The binder, a nanobody, covers a largely helical surface on an Hpt domain-containing protein from Hydrogenophaga. Leucine, isoleucine and valine side chains give the patch a hydrophobic character, with polar and charged residues among them. All structures here are predictions, and each mutation's effect is computed from the modelled interface rather than measured.

Target sequence: MFDPSKLELLIGPAPDAQRHVLEKLVEELRAALPAMQQACQENQWQVVQNYAHKYRGTSAVVGASSCAEVLGLLEHAIIVSETQPVPQLLASLNEAIANFEHAVIVHLQTLGALNERPDNH

Starting nanobody: QVQLVETGGGLVQAGGSLRLSCAASGNTSGINVMGWYRQAPGKQRELVAAIILGFILLYADSVQGRFTISRDNAKNAVYLQMNSLTPEDTAVYFCNAAKTFPQFLQGGNGYWGQGTQVTVSS

Here is the predicted structure of the unmutated complex.
């Protein structure tokens, strides 16, 4: 899912900085998924592993825990040469990215509500 | 534990360009932030640019639009492309690295290299 305490540890509490990091990560994951899917279709397993390794670390540090978990399973499957589940793991990654994106929207709305002043002057 | 070496400084005319490089060696595990500080004579060291996780770019207002930070993860290197230089950019430029952005703002891992001198003549 999403652990906002990891994001705060990495970036600090500032809402604009958190928004920037989270939006960039969602953008990166959304771009990486079709590249991994194409590489999987072409049996380019080293390419899939390189993406999985990079974004597993990035996702874990930001607190995108479900994304990091699925990316870890992808990386492991390729390392042990058990690639039969990779297409299903990529489908699971797509779902994890969507769930993370939704959690980001909720988190940023919470930050916006806390920072807004209900003052009609 | 982590060693940072800056290169690429020099003398350049105003309006010119330079590209700085920073090579990291040692245990770079867990380094999530790299970037550049500069220090002009008689002034405090100031943040110039940072790159977080290899793709999130932050710049000081004074360099926004003129400087570009980038990172090569395979080489553990960070670069600063400096365009449209002015005499006010004259300083020693230092690379730094840290596990978190708040740590980076407090001086990273506490190690500063010798830096690389950038001199911009009018």
């Amino acid at each position: 899912m999403f652990d906002p305490s990891k994001l705060e540890l990495l970036i600090g509490p500032a809402p604009d900085a958190q928004r920037h990091v989270l939006e960039k990560l969602v953008e990166e994951l959304r771009a990486a998924l079709p590249a991994m899917q194409q590489a999987c279709q072409e049996n380019q397993w080293q390419v899939v592993q390189n993406y999985a390794h990079k974004y597993r670390g990035t996702s874990a540090v930001v607190g995108a825990s479900s994304c990091a978990e699925v990316l870890g399973l992808l990386e492991h499957a390729i390392i042990v040469s058990e690639t039969q589940p990779v297409p299903q793991l990529l489908a699971s990654l797509n779902e994890a990215i969507a769930n993370f994106e939704h959690a980001v929207i909720v988190h940023l709305q919470t930050l916006g509500a806390l920072n807004e002043r209900p003052d009609n002057h | 534990q982590v060693q940072l070496v800056e290169t690429g400084g020099g003398l350049v005319q105003a309006g010119g360009s330079l590209r700085l490089s920073c090579a990291a060696s040692g245990n770079t595990s867990g380094i999530n932030v790299m970037g550049w500080y500069r220090q002009a004579p008689g002034k405090q060291r100031e943040l110039v640019a940072a790159i977080i996780l290899g793709f999130i770019l932050l710049y000081a207002d004074s360099v926004q639009g003129r400087f570009t930070i980038s990172r090569d993860n395979a080489k553990n290197a960070v670069y600063l492309q400096m365009n449209s230089l002015t005499p006010e950019d004259t300083a020693v430029y230092f690379c730094n690295a840290a596990k978190t952005f708040p740590q980076f703002l407090q001086g990273g891992n506490g190690y500063w290299g010798q830096g690389t001198q950038v001199t911009v003549s009018s």

Numbering runs sequentially along each chain and follows no antibody scheme. At the start, N32 in the binder's CDR1 rests on target L10. In CDR2, I52 meets target I11, L53 meets target L10 and T58, I56 meets target V21, and F55 lies against target K24, L25, E28 and T58. In CDR3, T100 touches target L9 and L10, F101 and P102 sit on target I11, and the backbone of F101 hydrogen-bonds to that of target L10.

## Step 1: N32W

N32W, in CDR1, ranks higher than the start and becomes the current lead. The asparagine reaches only target L10, while the tryptophan also spreads over target G57, T58 and V61. Glycine leaves a shallow, open spot on a helix, which probably suits a broad, flat ring.

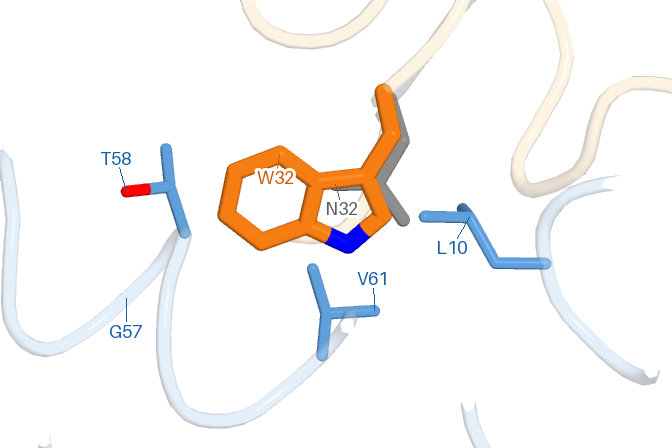
N32W beside target L10, G57, T58 and V61, with the old side chain in gray, the new one in orange and target residues in blue. Throughout, dashed lines are the polar contacts of just the one model drawn; the text counts only contacts that most of the models share.

## Step 2: W32L

The predicted effect of W32L is strongly negative. The binder can no longer be placed reliably on the target, so leucine's contacts cannot be read. It is presumably too small to span target L10, G57, T58 and V61 as the indole does. W32 stays.

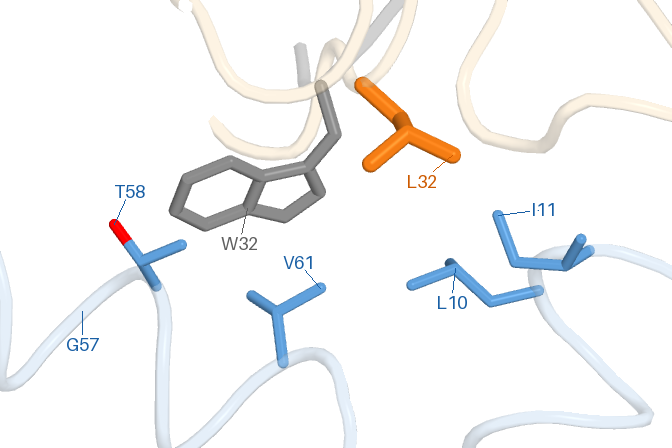
W32L with target L10, I11, G57, T58 and V61.

## Step 3: T100N

T100N, in CDR3, leaves the ranking essentially unchanged and is not kept. Threonine and asparagine both lean on target L10, and either small polar side chain seems adequate for that contact.

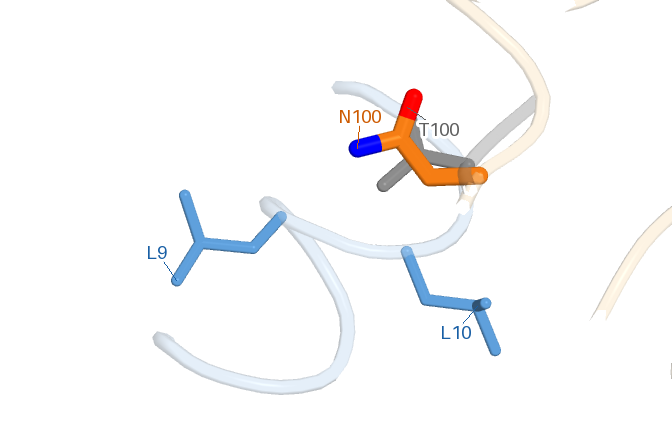
T100N next to target L9 and L10.

## Step 4: L57Q

With L57Q in CDR2, the predicted effect is positive, and the current lead now carries N32W/L57Q. The leucine only grazes target H20. The glutamine makes a backbone hydrogen bond to it, and the neighbouring binder L58 comes to rest against the same histidine. Since the bond involves backbone, the gain may reflect how this stretch settles on the helix more than any specific role of the amide.

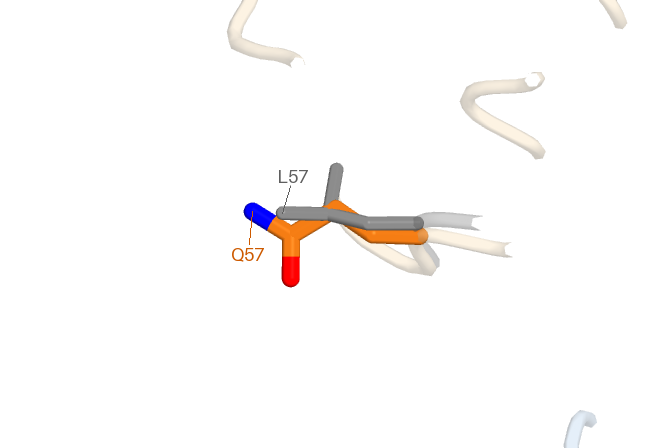
L57Q, with no target residue near enough to be drawn.

## Step 5: T100N

On the new lead, T100N has a neutral predicted effect. Asparagine keeps the contact with target L10 and adds a hydrogen bond to the backbone of target L9. That bond may merely replace one to water, leaving little net gain. T100 is retained.

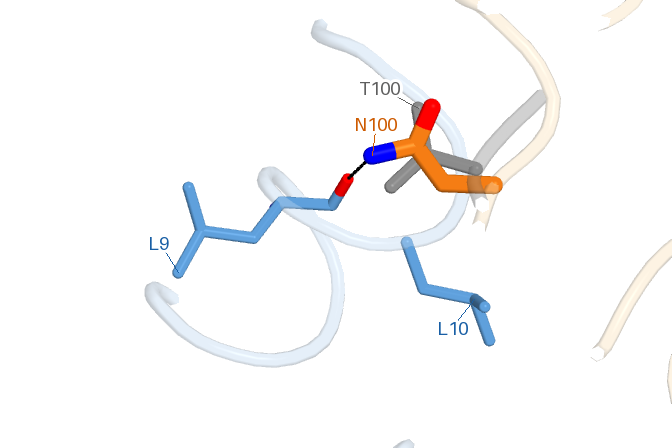
T100N alongside target L9 and L10.

## Step 6: L53Y

L53Y, in CDR2, ranks far lower and is dropped. The leucine fits against target L10 and T58, whereas the tyrosine variant yields no dependable model of the complex. A long, rigid ring with a polar tip may well be too much for this space.

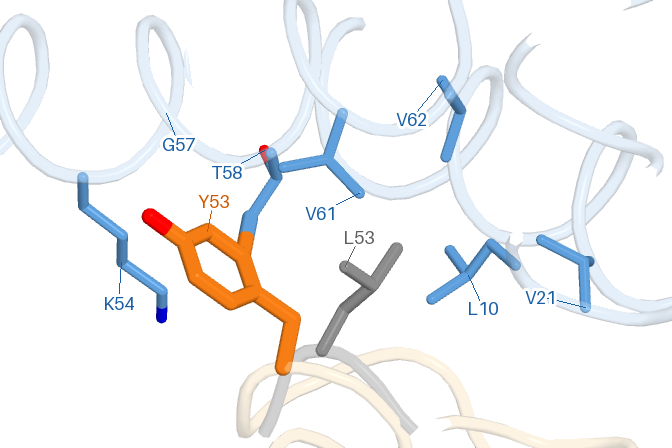
L53Y among target L10, V21, K54, G57, T58, V61 and V62.

## Step 7: L58G

Removing a CDR2 side chain with L58G makes little difference to the ranking, and the lead keeps its leucine. The contact between binder L58 and target H20 disappears, as does the hydrogen bond from binder Q57. Both look dispensable, which cautions against crediting step 4 to those contacts alone.

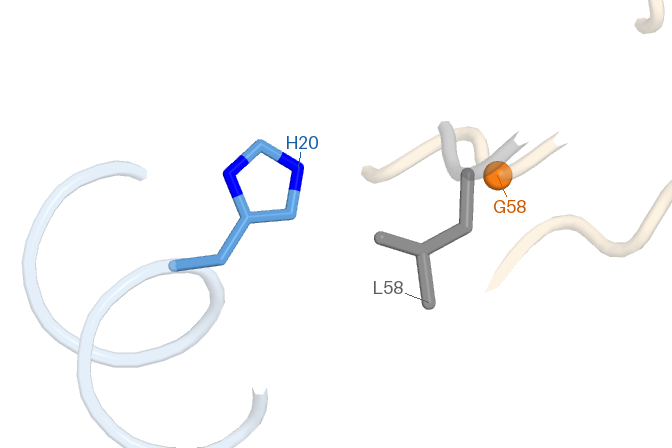
L58G near target H20.

## Step 8: I52L

I52L, also in CDR2, has a negative predicted effect, so I52 remains. Isoleucine sits against target I11, but leucine only brushes target I11 and V21, and binder Q57 and L58 lose their contacts with target H20. The two residues are isomers, so the likely issue is shape: moving the branch point seems to loosen the fit.

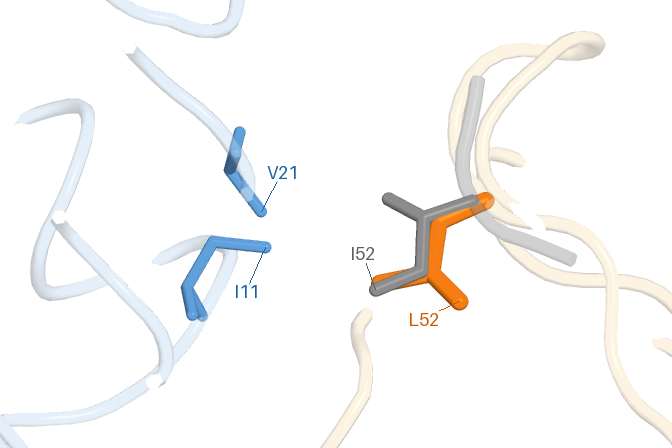
I52L with target I11 and V21.

## Step 9: W32R

Back in CDR1, W32R ranks much lower than the current lead and is discarded. Arginine still reaches target L10 and V61 but loses the tryptophan's contact with target G57. Meanwhile, target T58 exchanges binder L53 for binder F55 as a partner. A flexible, charged side chain is probably a poor substitute for a ring on this mostly nonpolar patch.

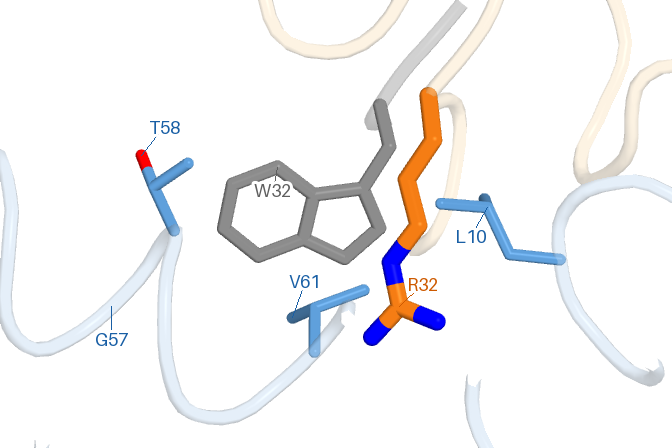
W32R facing target L10, G57, T58 and V61.

## Step 10: I56V

The CDR2 mutation I56V ranks about level with the lead and is not adopted. Valine preserves isoleucine's contacts with target V21 and K24 and picks up target H20, which binder L58 lets go. The position apparently tolerates a slightly smaller beta-branched residue.

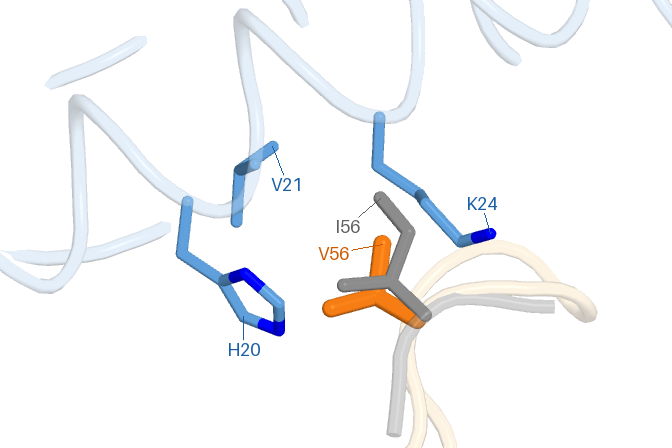
I56V beside target H20, V21 and K24.

## Step 11: F55Q

For F55Q, in CDR2, the predicted effect is sharply negative, and F55 stays. In the lead, the ring lies against target K24, L25 and E28; with glutamine, no trustworthy arrangement of the complex emerges. Although lysine and glutamate have charged tips, their aliphatic stems can join a leucine to form a nonpolar bed, which plausibly favors the ring.

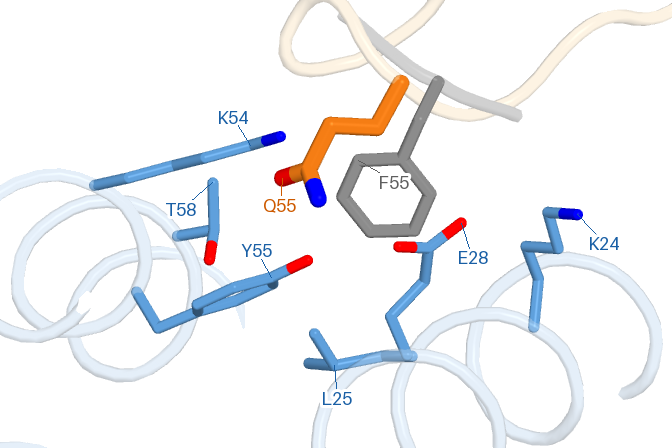
F55Q among target K24, L25, E28, K54, Y55 and T58.

## Step 12: W32F

W32F ranks lower, leaving tryptophan in place. Phenylalanine holds on to target L10 and V61 but misses target G57. The penalty is milder than for leucine or arginine, suggesting that an aromatic face does part of the job and the larger indole completes it.

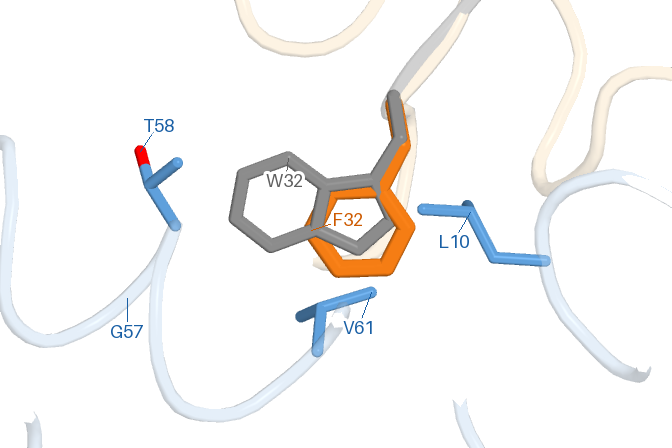
W32F with target L10, G57, T58 and V61.

## Step 13: F101H

In CDR3, F101H has a negative predicted effect and is set aside. Phenylalanine covers target I11 and pairs its backbone with target L10, while histidine makes no consistent contact. The change spreads: binder W32 leaves target L10 and binder P102 leaves target I11, as binder V33 and I52 pick up target L10 and V21, respectively. The more polar ring may be unable to hold the loop on this hydrophobic spot.

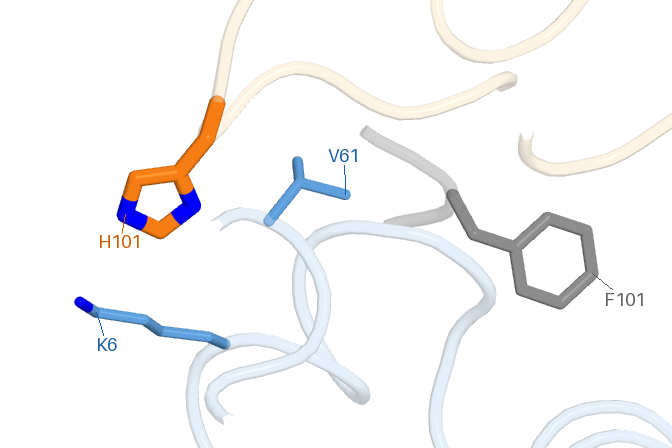
F101H, with the old binder laid onto the new pose and target K6 and V61 drawn.

## Step 14: P102V

One residue along in CDR3, P102V ranks far lower and is not carried forward. Proline nestles against target I11 and the loop residue G12. Valine keeps target I11, loses G12 and makes a main-chain hydrogen bond with the backbone of target L10, while binder I56 gains target H20. These contacts do not explain so large a drop; losing proline's restraint on the loop might.

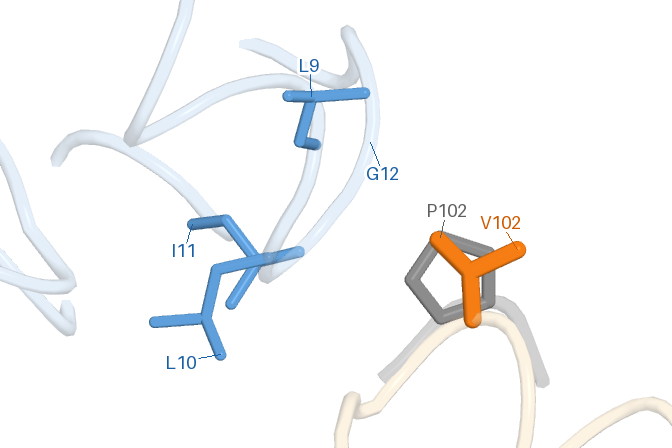
P102V next to target L9, L10, I11 and G12.

## Step 15: P102F

The predicted effect of P102F is strongly negative, and the lead is unchanged. Proline's fit against target I11 and G12 gives way to a complex too uncertain to interpret. The bulky ring could be hard to accommodate, and the backbone again loses its constraint.

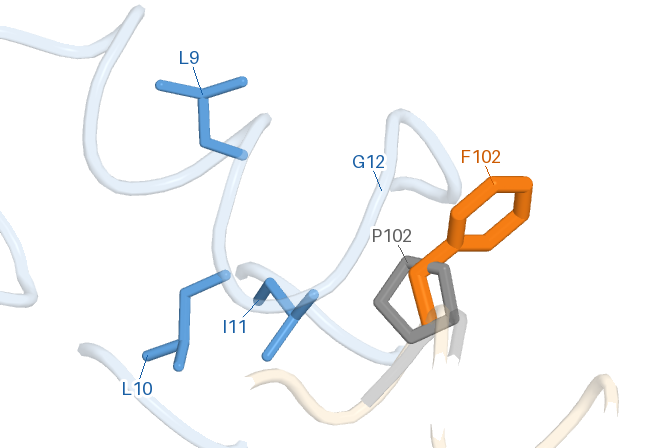
P102F with target L9, L10, I11 and G12.

## Step 16: P102A

With P102A the design ranks much lower, so P102 is retained. Alanine gives up target I11 and G12 and only skims target L10. Small, branched and aromatic replacements all fare badly, which points to proline's ring geometry more than its size.

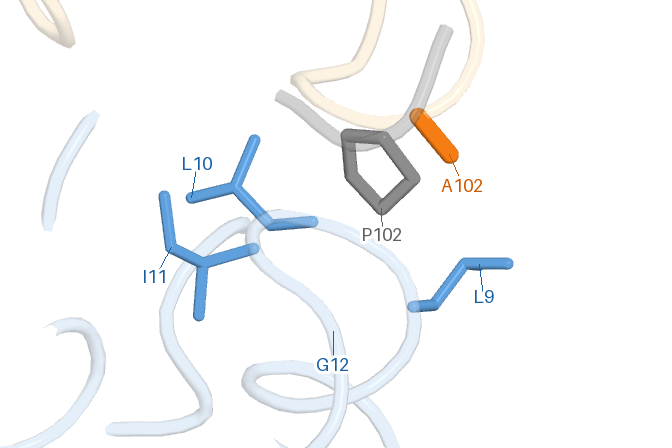
P102A beside target L9, L10, I11 and G12.

## Step 17: F101L

F101L ranks higher, making N32W/L57Q/F101L the current lead. Leucine keeps both the backbone pairing with target L10 and the contact with target I11. Elsewhere, binder I52 loses target I11 and binder L58 loses target H20, so the contacts do not account for the gain. Leucine may simply sit more comfortably here than a flat ring.

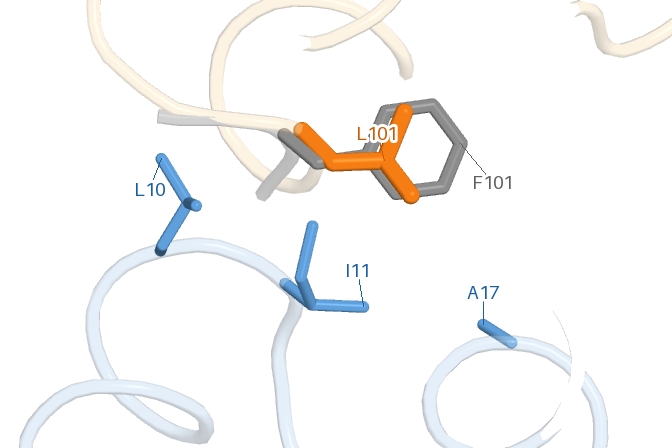
F101L with target L10, I11 and A17.

## Step 18: L101V

Shortening that side chain with L101V has a negative predicted effect, and L101 stays. Valine retains the backbone bond to target L10 and the contact with target I11, while binder W32 gains target T58 and binder Q57 loses its bond to target H20. The shorter, beta-branched residue perhaps fills the space less well, although the contacts leave the cause open.

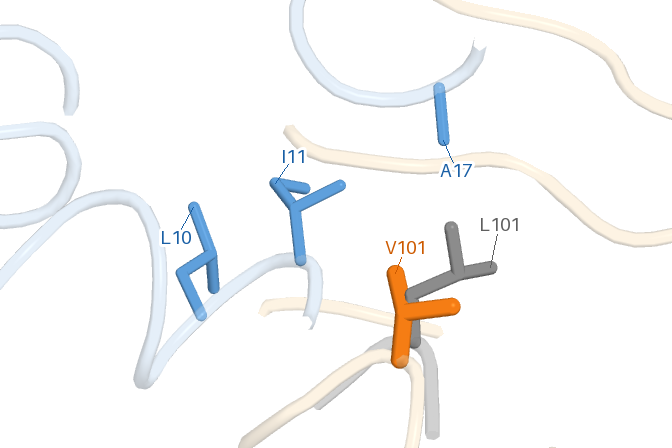
L101V near target L10, I11 and A17.

## The resulting design

The best design overall is N32W/L57Q/F101L. It ranks far higher than the start, and its interface is predicted with moderate confidence.

Final nanobody: QVQLVETGGGLVQAGGSLRLSCAASGNTSGIWVMGWYRQAPGKQRELVAAIILGFIQLYADSVQGRFTISRDNAKNAVYLQMNSLTPEDTAVYFCNAAKTLPQFLQGGNGYWGQGTQVTVSS

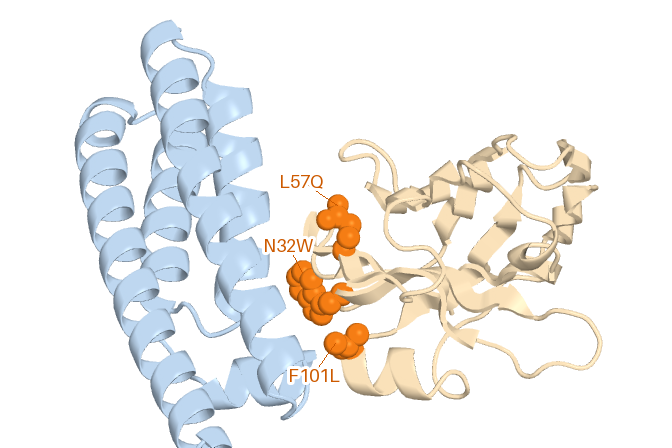
The whole final complex, with the target in pale blue, the binder in pale orange and the side chains of N32W/L57Q/F101L as orange spheres.

## What this target wants

The predictions favor closely fitted hydrophobic side chains around target L10 and I11 and along the adjoining helices. Binder position 32 does best with tryptophan, bridging target L10, G57 and V61. In CDR2, the models favor leucine at 53 against target L10, T58 and V62, and phenylalanine at 55 across target K24, L25 and E28. In CDR3, they favor leucine at 101, on target I11 with its backbone bonded to target L10, followed by proline at 102.

Elsewhere on the binder, glutamine is preferred to leucine at 57, near target H20. Isoleucine is preferred to leucine at 52, though that comparison precedes F101L. Valine at 56, glycine at 58 and asparagine at 100 are tolerated without benefit.

The predictions argue most strongly against replacing binder P102, putting leucine or arginine at 32, enlarging 53 to tyrosine, or trading the ring at 55 for glutamine. Phenylalanine at 32 and histidine or valine at 101 carry smaller but clear penalties. On this surface, side-chain fit and loop geometry appear to matter more than an extra hydrogen bond.